Variants of a minibinder against a BetR domain protein

The target was a BetR domain protein from Lactobacillales: MDGRLLKAKIVIKGMKIEEFLTKANEYGKLDRSKYYRVLRGEDEFDRSEILTISKTLDLSDNEMLDIFFKQEVS

The starting binder was: MSEKDFKRIAKRVEKLLKILAKDPKSKEAREQLKRIIYLIGITVKPQVAKNLMKLVDRMPSFPPKQVKNGITKLDVGLDVLLRMKKKMQQ

Folding the sequences together gives this model.
Amino acid sequence: MDGRLLKAKIVIKGMKIEEFLTKANEYGKLDRSKYYRVLRGEDEFDRSEILTISKTLDLSDNEMLDIFFKQEVS
Amino acid sequence: MSEKDFKRIAKRVEKLLKILAKDPKSKEAREQLKRIIYLIGITVKPQVAKNLMKLVDRMPSFPPKQVKNGITKLDVGLDVLLRMKKKMQQ
Repeated sequence: MDGRLLKAKIVIKGMKIEEFLTKANEYGKLDRSKYYRVLRGEDEFDRSEILTISKTLDLSDNEMLDIFFKQEVS
Repeated sequence: MSEKDFKRIAKRVEKLLKILAKDPKSKEAREQLKRIIYLIGITVKPQVAKNLMKLVDRMPSFPPKQVKNGITKLDVGLDVLLRMKKKMQQ
């Protein structure tokens, strides 16, 4: 998962992280501590979290692939 | 590919992912899944397709939590690739 690209997309949408997390939790479930663990490389988003983020940021299919699936899993 | 073909592929992916979740070392399931990833993904998003095929081959070495994470990536990634492939043929 490309955390720099995800954070860049949040900024492009004009949101602070707190606003993003609040809006994401209106569409689905995205725990604040889970978000930061994943960005630190300590965890991975599950299916519902990927879909929630994608809806919150109005990601295209290409953007979803670039953020979540273009990087190799180590 | 027809609408029936996309549905058949989606069901096949679901079956293979269930097998890999229980037996990530299954060579037959890994080879079949890699062929599907190549078929639908190489013309849509080649770097993603290559990354997912590498992920499939690494699953035999994964501890249980990484197997679950790998299945999630394959599930969502293939769902998006199938959607994009279908759009290309419309």

All structures and effects on binding described here were computed by prediction, and none was measured in a laboratory.

1. The first candidate carried D79E, in the binder's helix 4, where the aspartate only grazed target R47. It was predicted to bind far better and became the baseline. The glutamate formed a salt bridge with R47, probably because its extra methylene brought the charge within reach.

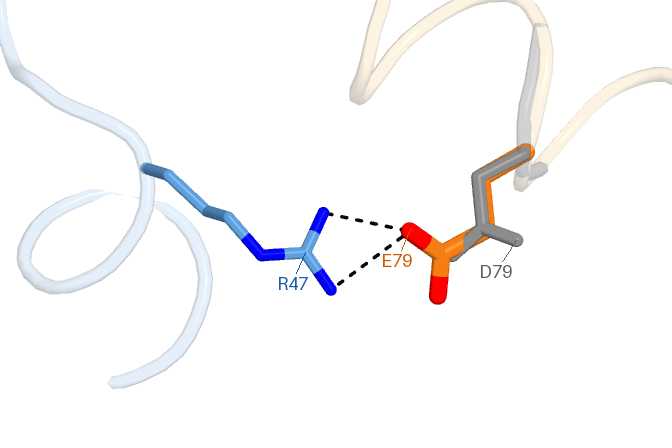
D79E beside target R47, with the old side chain gray, the new one orange and target residues blue. These views use one predicted model apiece and draw its polar contacts as dashes; the text follows the consensus of the predictions, so the two can differ.

2. R58Y, in helix 3, replaced an arginine that hydrogen-bonded to the backbone of target V73 and rested against S74. Predicted binding was essentially unchanged, and the baseline stood. The tyrosine lay against V73, perhaps trading a polar contact for a nonpolar one of similar worth.

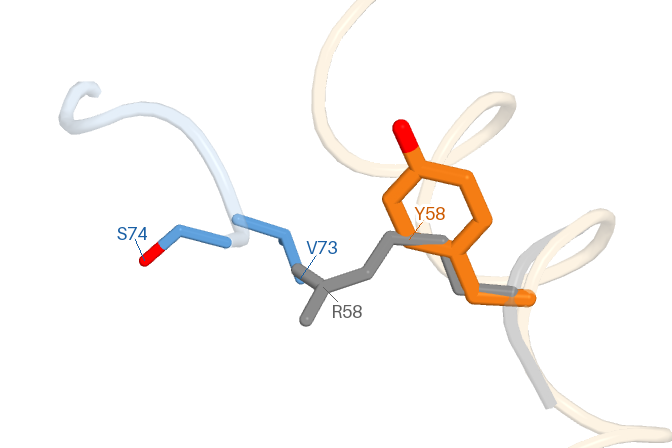
R58Y beside target V73 and S74.

3. L55I altered a helix 3 leucine that had no consistent target contact in the baseline. Predicted affinity increased, and the mutation was kept. The isoleucine touched target V73, while binder N51 shifted its hydrogen bonding from the backbone of target K70 to that of F69 and Q71. The different branching may have seated this stretch of target better.

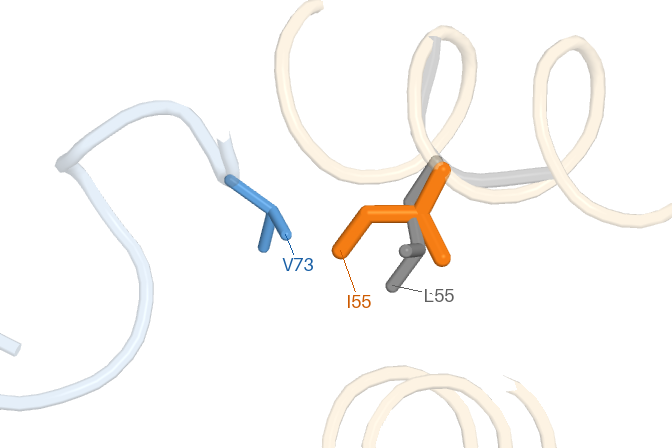
L55I beside target V73.

4. G77F put a ring on helix 4 where glycine had only brushed target L65 and F69. The modelled interface deteriorated sharply, so glycine stayed. The phenylalanine met target L65, F68 and F69, but binder K45 lost its salt bridge to target D66, and binder Q47 left target K70. The bulk probably forced the partners to shift.

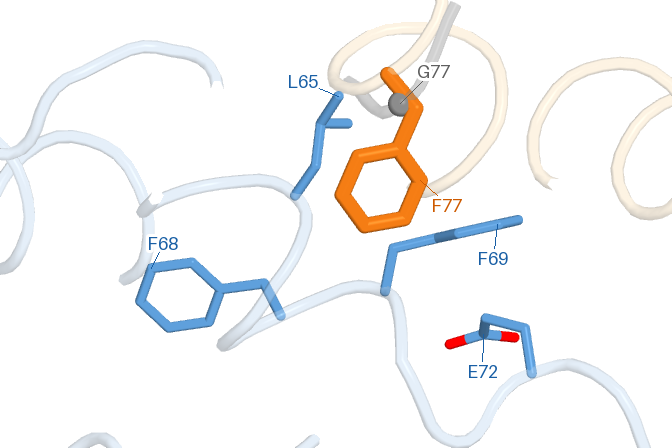
G77F among target L65, F68, F69 and E72.

5. R58H replaced the arginine that now hydrogen-bonded to the backbone of target V73 and S74. Predicted affinity held about level, and the mutation was set aside. The histidine found no regular partner, and binder I55 lost touch with V73, suggesting that these contacts with the target's tail were individually worth little.

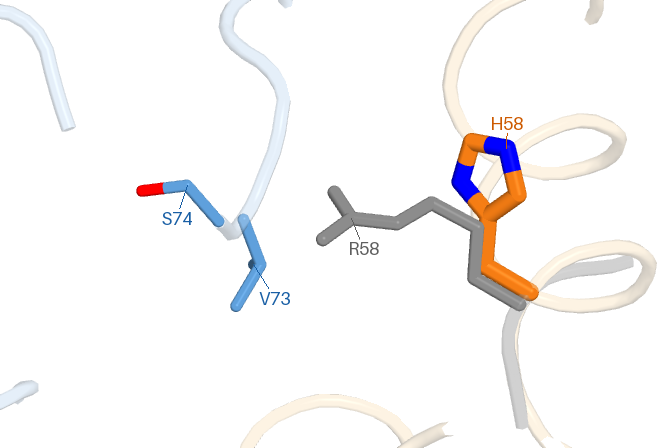
R58H beside target V73 and S74.

6. Q47R changed a helix 3 glutamine that leaned on target K70. The candidate was predicted to bind about as well as the baseline, which remained. The arginine put a positive charge near K70, a repulsion that two flexible side chains could perhaps accommodate.

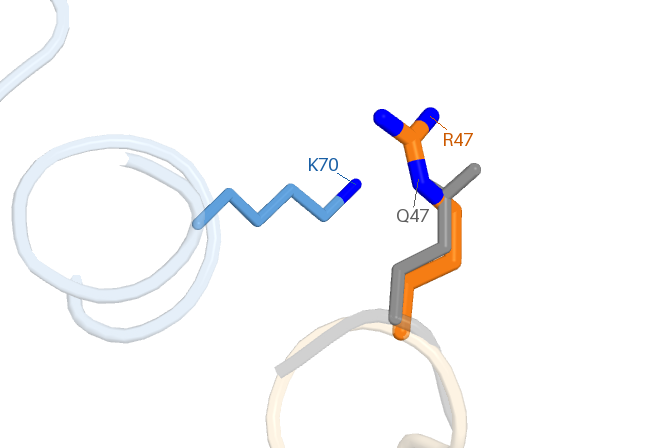
Binder Q47R beside target K70.

7. L81Y, in helix 4, replaced a leucine lying against target L65. It was predicted to impair binding and was dropped. The tyrosine still touched L65, but binder I55 and R58 lost their contacts with target V73. Its size or its polar hydroxyl may have suited this hydrophobic spot poorly.

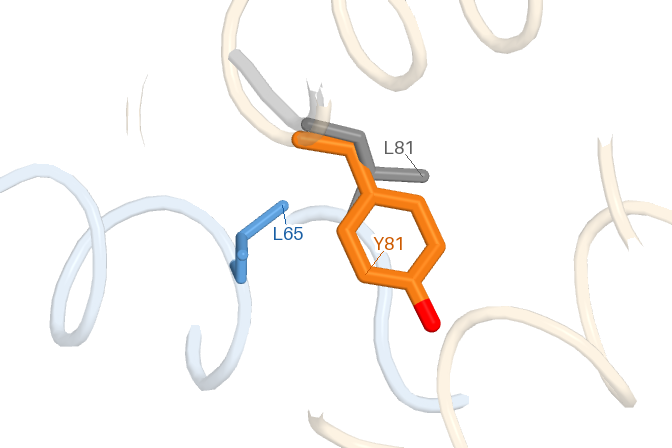
L81Y beside target L65.

8. K65R exchanged a helix 4 lysine that formed a salt bridge with target D43. Predicted binding stayed much the same, and lysine was retained. Arginine made the same bridge, so either positive side chain seemed to serve.

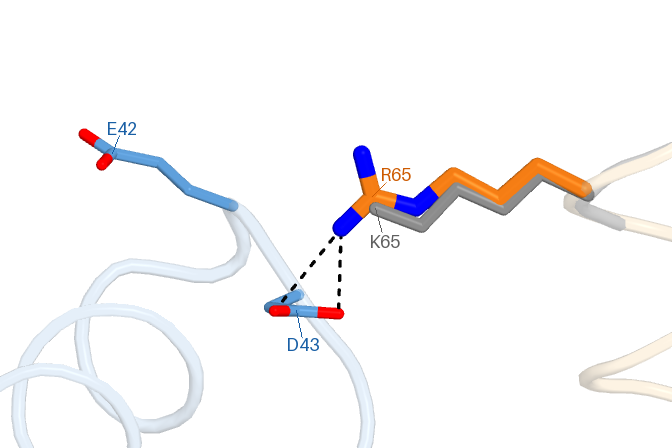
K65R beside target E42 and D43.

9. This candidate combined K45E and V76I. Binder K45, in a loop, touched target L65, paired with D66 and lay near K70; binder V76, in helix 4, contacted target R47 and F69. Predicted affinity decreased, and neither mutation was kept. The glutamate paired with K70 and the isoleucine additionally reached target I50, but binder K73 lost its bridge to target E44. Crowding at position 76 was plausible, though neither mutation was tested alone.

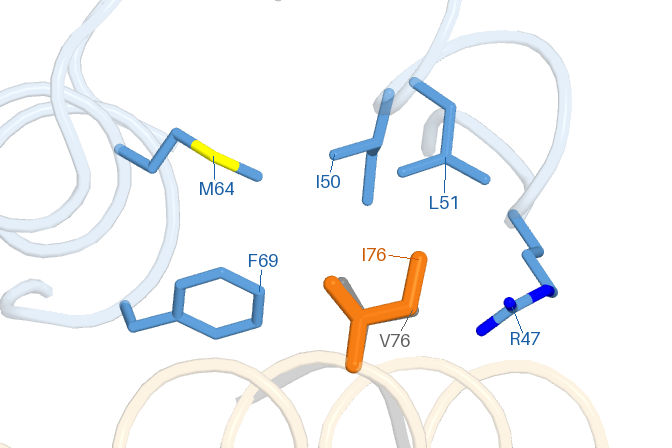
V76I among target R47, I50, L51, M64 and F69.

10. N51Y and E79Q came together. In helix 3, N51 hydrogen-bonded to the backbone of target F69 and Q71, while E79 paired with target R47. Predicted binding was greatly reduced, and both were discarded. The tyrosine lay along target F69, K70 and Q71 without those bonds, and the neutral glutamine scarcely reached R47. Either loss of polar contact could have been responsible.

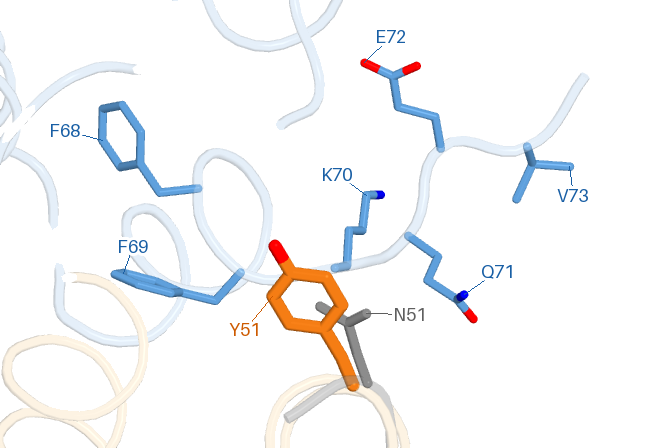
N51Y along target residues F68 through V73.

11. L81M again varied the leucine next to target L65. Predicted affinity hardly moved, leaving the baseline in place. Methionine preserved the contact, as might be expected of a flexible hydrophobic side chain.

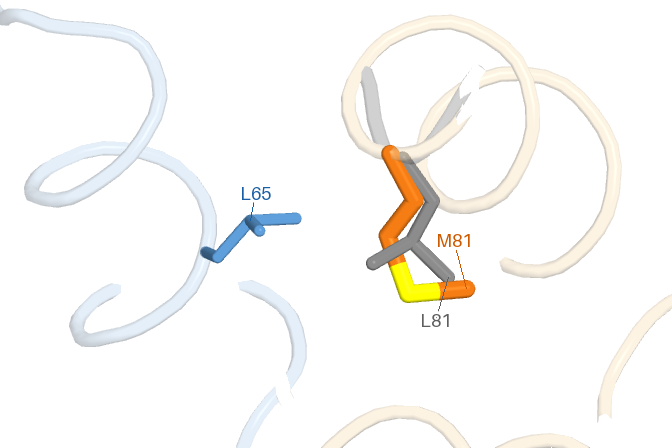
L81M beside target L65.

12. E79Y replaced the glutamate bridging to target R47. The candidate was predicted to bind worse, so glutamate stayed. The tyrosine made no lasting target contact, supporting the idea that this position needed negative charge as well as reach.

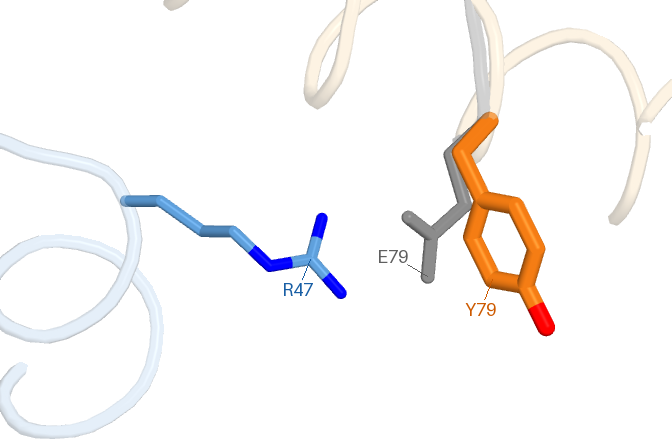
E79Y beside target R47.

13. V76Q substituted an amide for the valine nestled against target R47 and F69. Predicted affinity decreased steeply, and valine remained. The glutamine kept those contacts, reached target I50 and hydrogen-bonded to the R47 backbone, yet binder K65 and K73 lost their salt bridges. Together with the isoleucine candidate, this suggested a site with little spare room, particularly for a polar group.

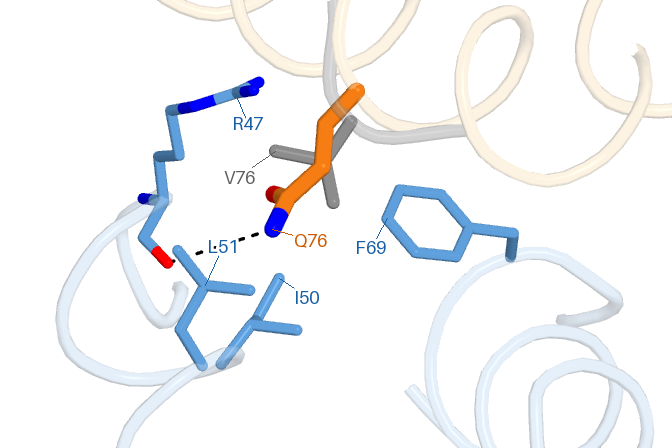
V76Q among target R47, I50, L51 and F69.

14. L81F put phenylalanine in place of the leucine touching target L65. The modelled interface was about as good as before, and leucine was retained. The ring maintained the contact, which pointed to tyrosine's hydroxyl, more than its ring, as the earlier difficulty.

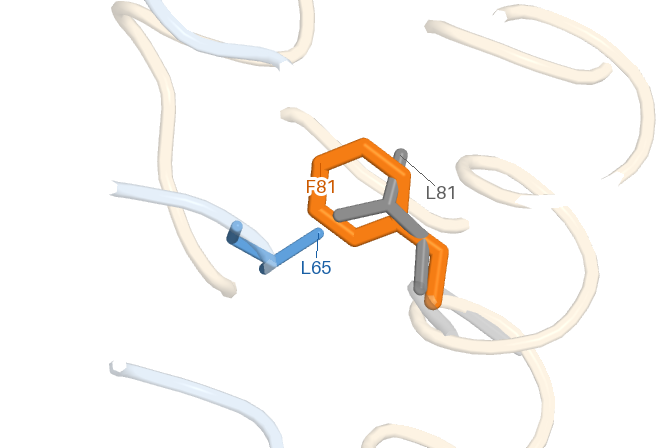
L81F beside target L65.

15. F62L changed a binder loop residue with no regular target contact, and R83P a helix 4 arginine paired with target D61. Together they were predicted to impair binding severely and were dropped. Neither new residue engaged the target, and binder K54 also lost its bridge to target E72. Proline probably disturbed the helix, although F62L might have affected the fold too.

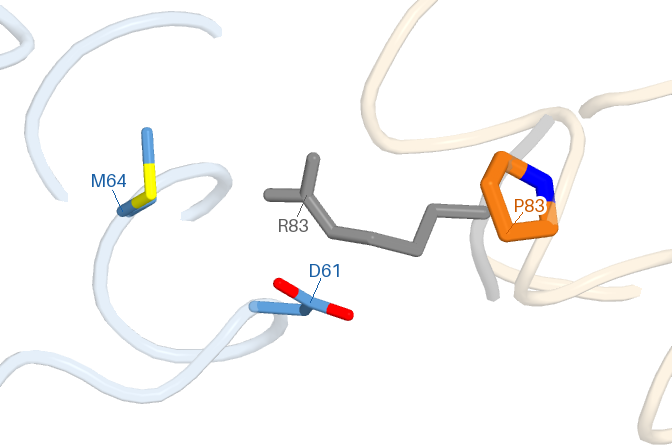
R83P beside target D61 and M64.

16. K87R altered another helix 4 partner of target D61. Predicted binding was effectively unchanged, as was the baseline. The salt bridge persisted, suggesting that arginine offered nothing beyond the charge lysine already supplied.

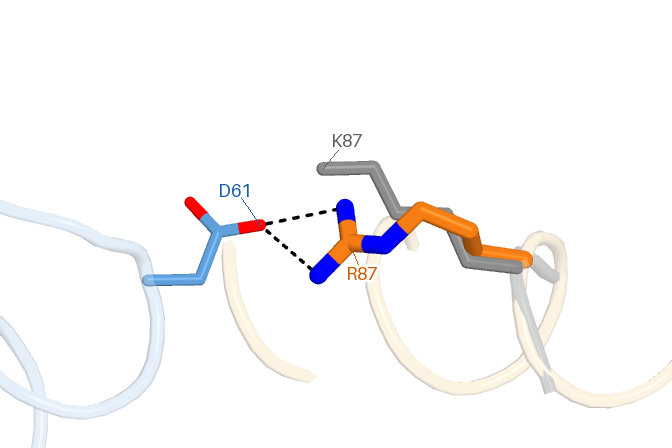
K87R beside target D61.

17. R58K was paired with D75L. The arginine bonded to the backbone of target V73 and S74, and the helix 4 aspartate bridged to target R47. This candidate was predicted to bind far worse and was not carried forward. Lysine preserved the backbone bonds, whereas leucine hardly met R47. Since position 58 had tolerated other substitutions, the lost salt bridge was the likelier cause, though D75L was not isolated.

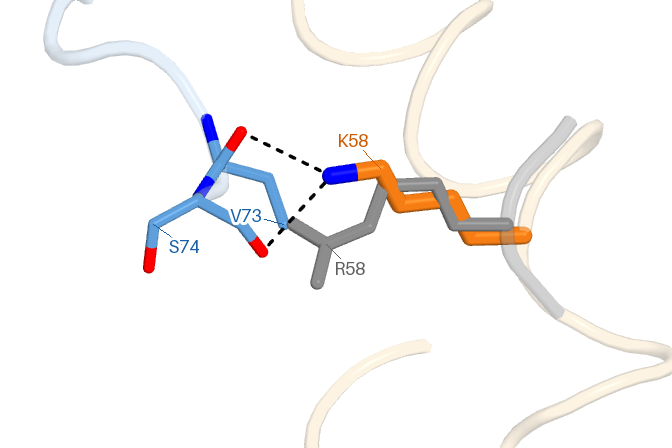
R58K beside target V73 and S74.

18. K45D and K54N replaced two binder lysines. K45 touched target L65 and paired with D66 near the like-charged K70, while K54, in helix 3, bridged to target E72. Predicted binding improved, and both mutations entered the baseline. The aspartate kept the L65 contact and paired with K70, despite lying near D66; the asparagine had no steady partner. Binder Q66 also engaged target V73 and S74. Pairing with K70 may have helped, but the two mutations were not separated, and K45E had made that bridge in a candidate that fared worse.

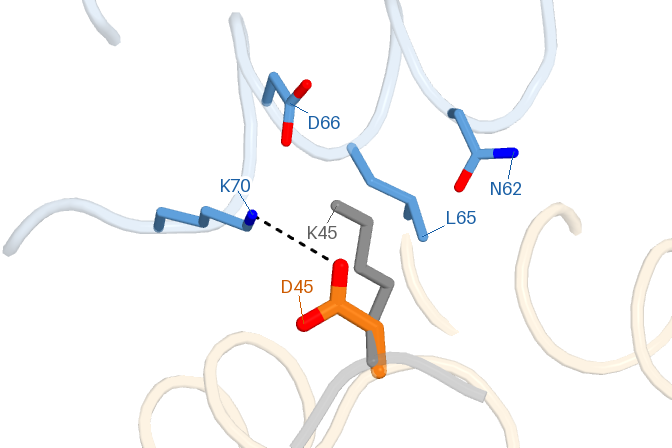
K45D among target N62, L65, D66 and K70.

19. R83A trimmed away the arginine bridging to target D61. Predicted affinity remained about the same, and arginine was kept. Alanine had no persistent target contact, so the bridge appeared dispensable, perhaps because binder K87 also paired with D61. Its loss alone was therefore unlikely to explain the proline candidate.

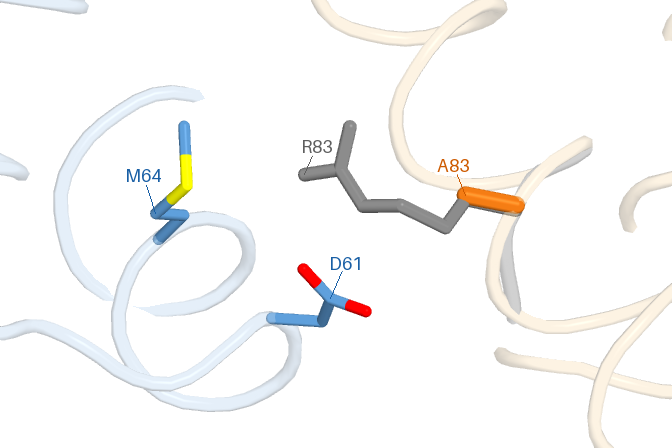
R83A beside target D61 and M64.

The best design overall, candidate 18, carried K45D, K54N, L55I and D79E and was predicted to bind far better than the start, with a confidently modelled interface: MSEKDFKRIAKRVEKLLKILAKDPKSKEAREQLKRIIYLIGITVDPQVAKNLMNIVDRMPSFPPKQVKNGITKLDVGLEVLLRMKKKMQQ

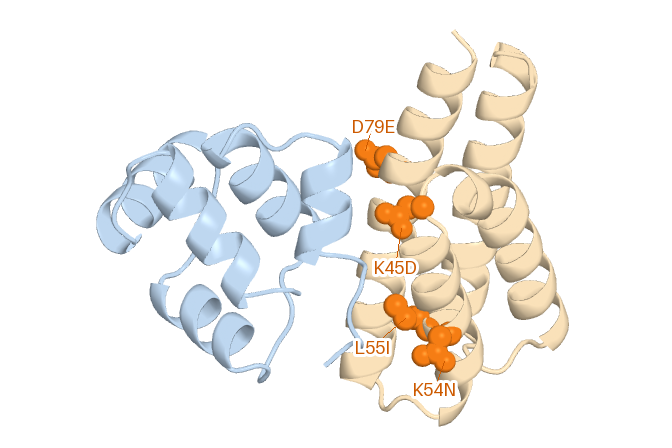
The final complex, with the target pale blue, the binder pale orange and side chains that differ from the start as orange spheres.

The predictions favored acidic binder residues around target R47: glutamate at 79, the clearest single gain, and probably aspartate at 75. They also favored a close hydrophobic fit around target L65 and F69, supplied by binder V48, V76, V80, L81 and M84. Glycine was preferred at 77 and compact valine at 76, while 81 accepted leucine, methionine or phenylalanine.

Around that center, binder K65, K73 and K87 met target D43, E44 and D61. Along the target's tail, the favored design offered asparagine at 51 for backbone hydrogen bonds, isoleucine at 55, and D45 together with N54. Binder positions 47, 58 and 83 allowed some variation. The predictions argued against bulk at 77, a larger or polar residue at 76, tyrosine at 81, removing the acids facing target R47 and, less certainly, proline within helix 4.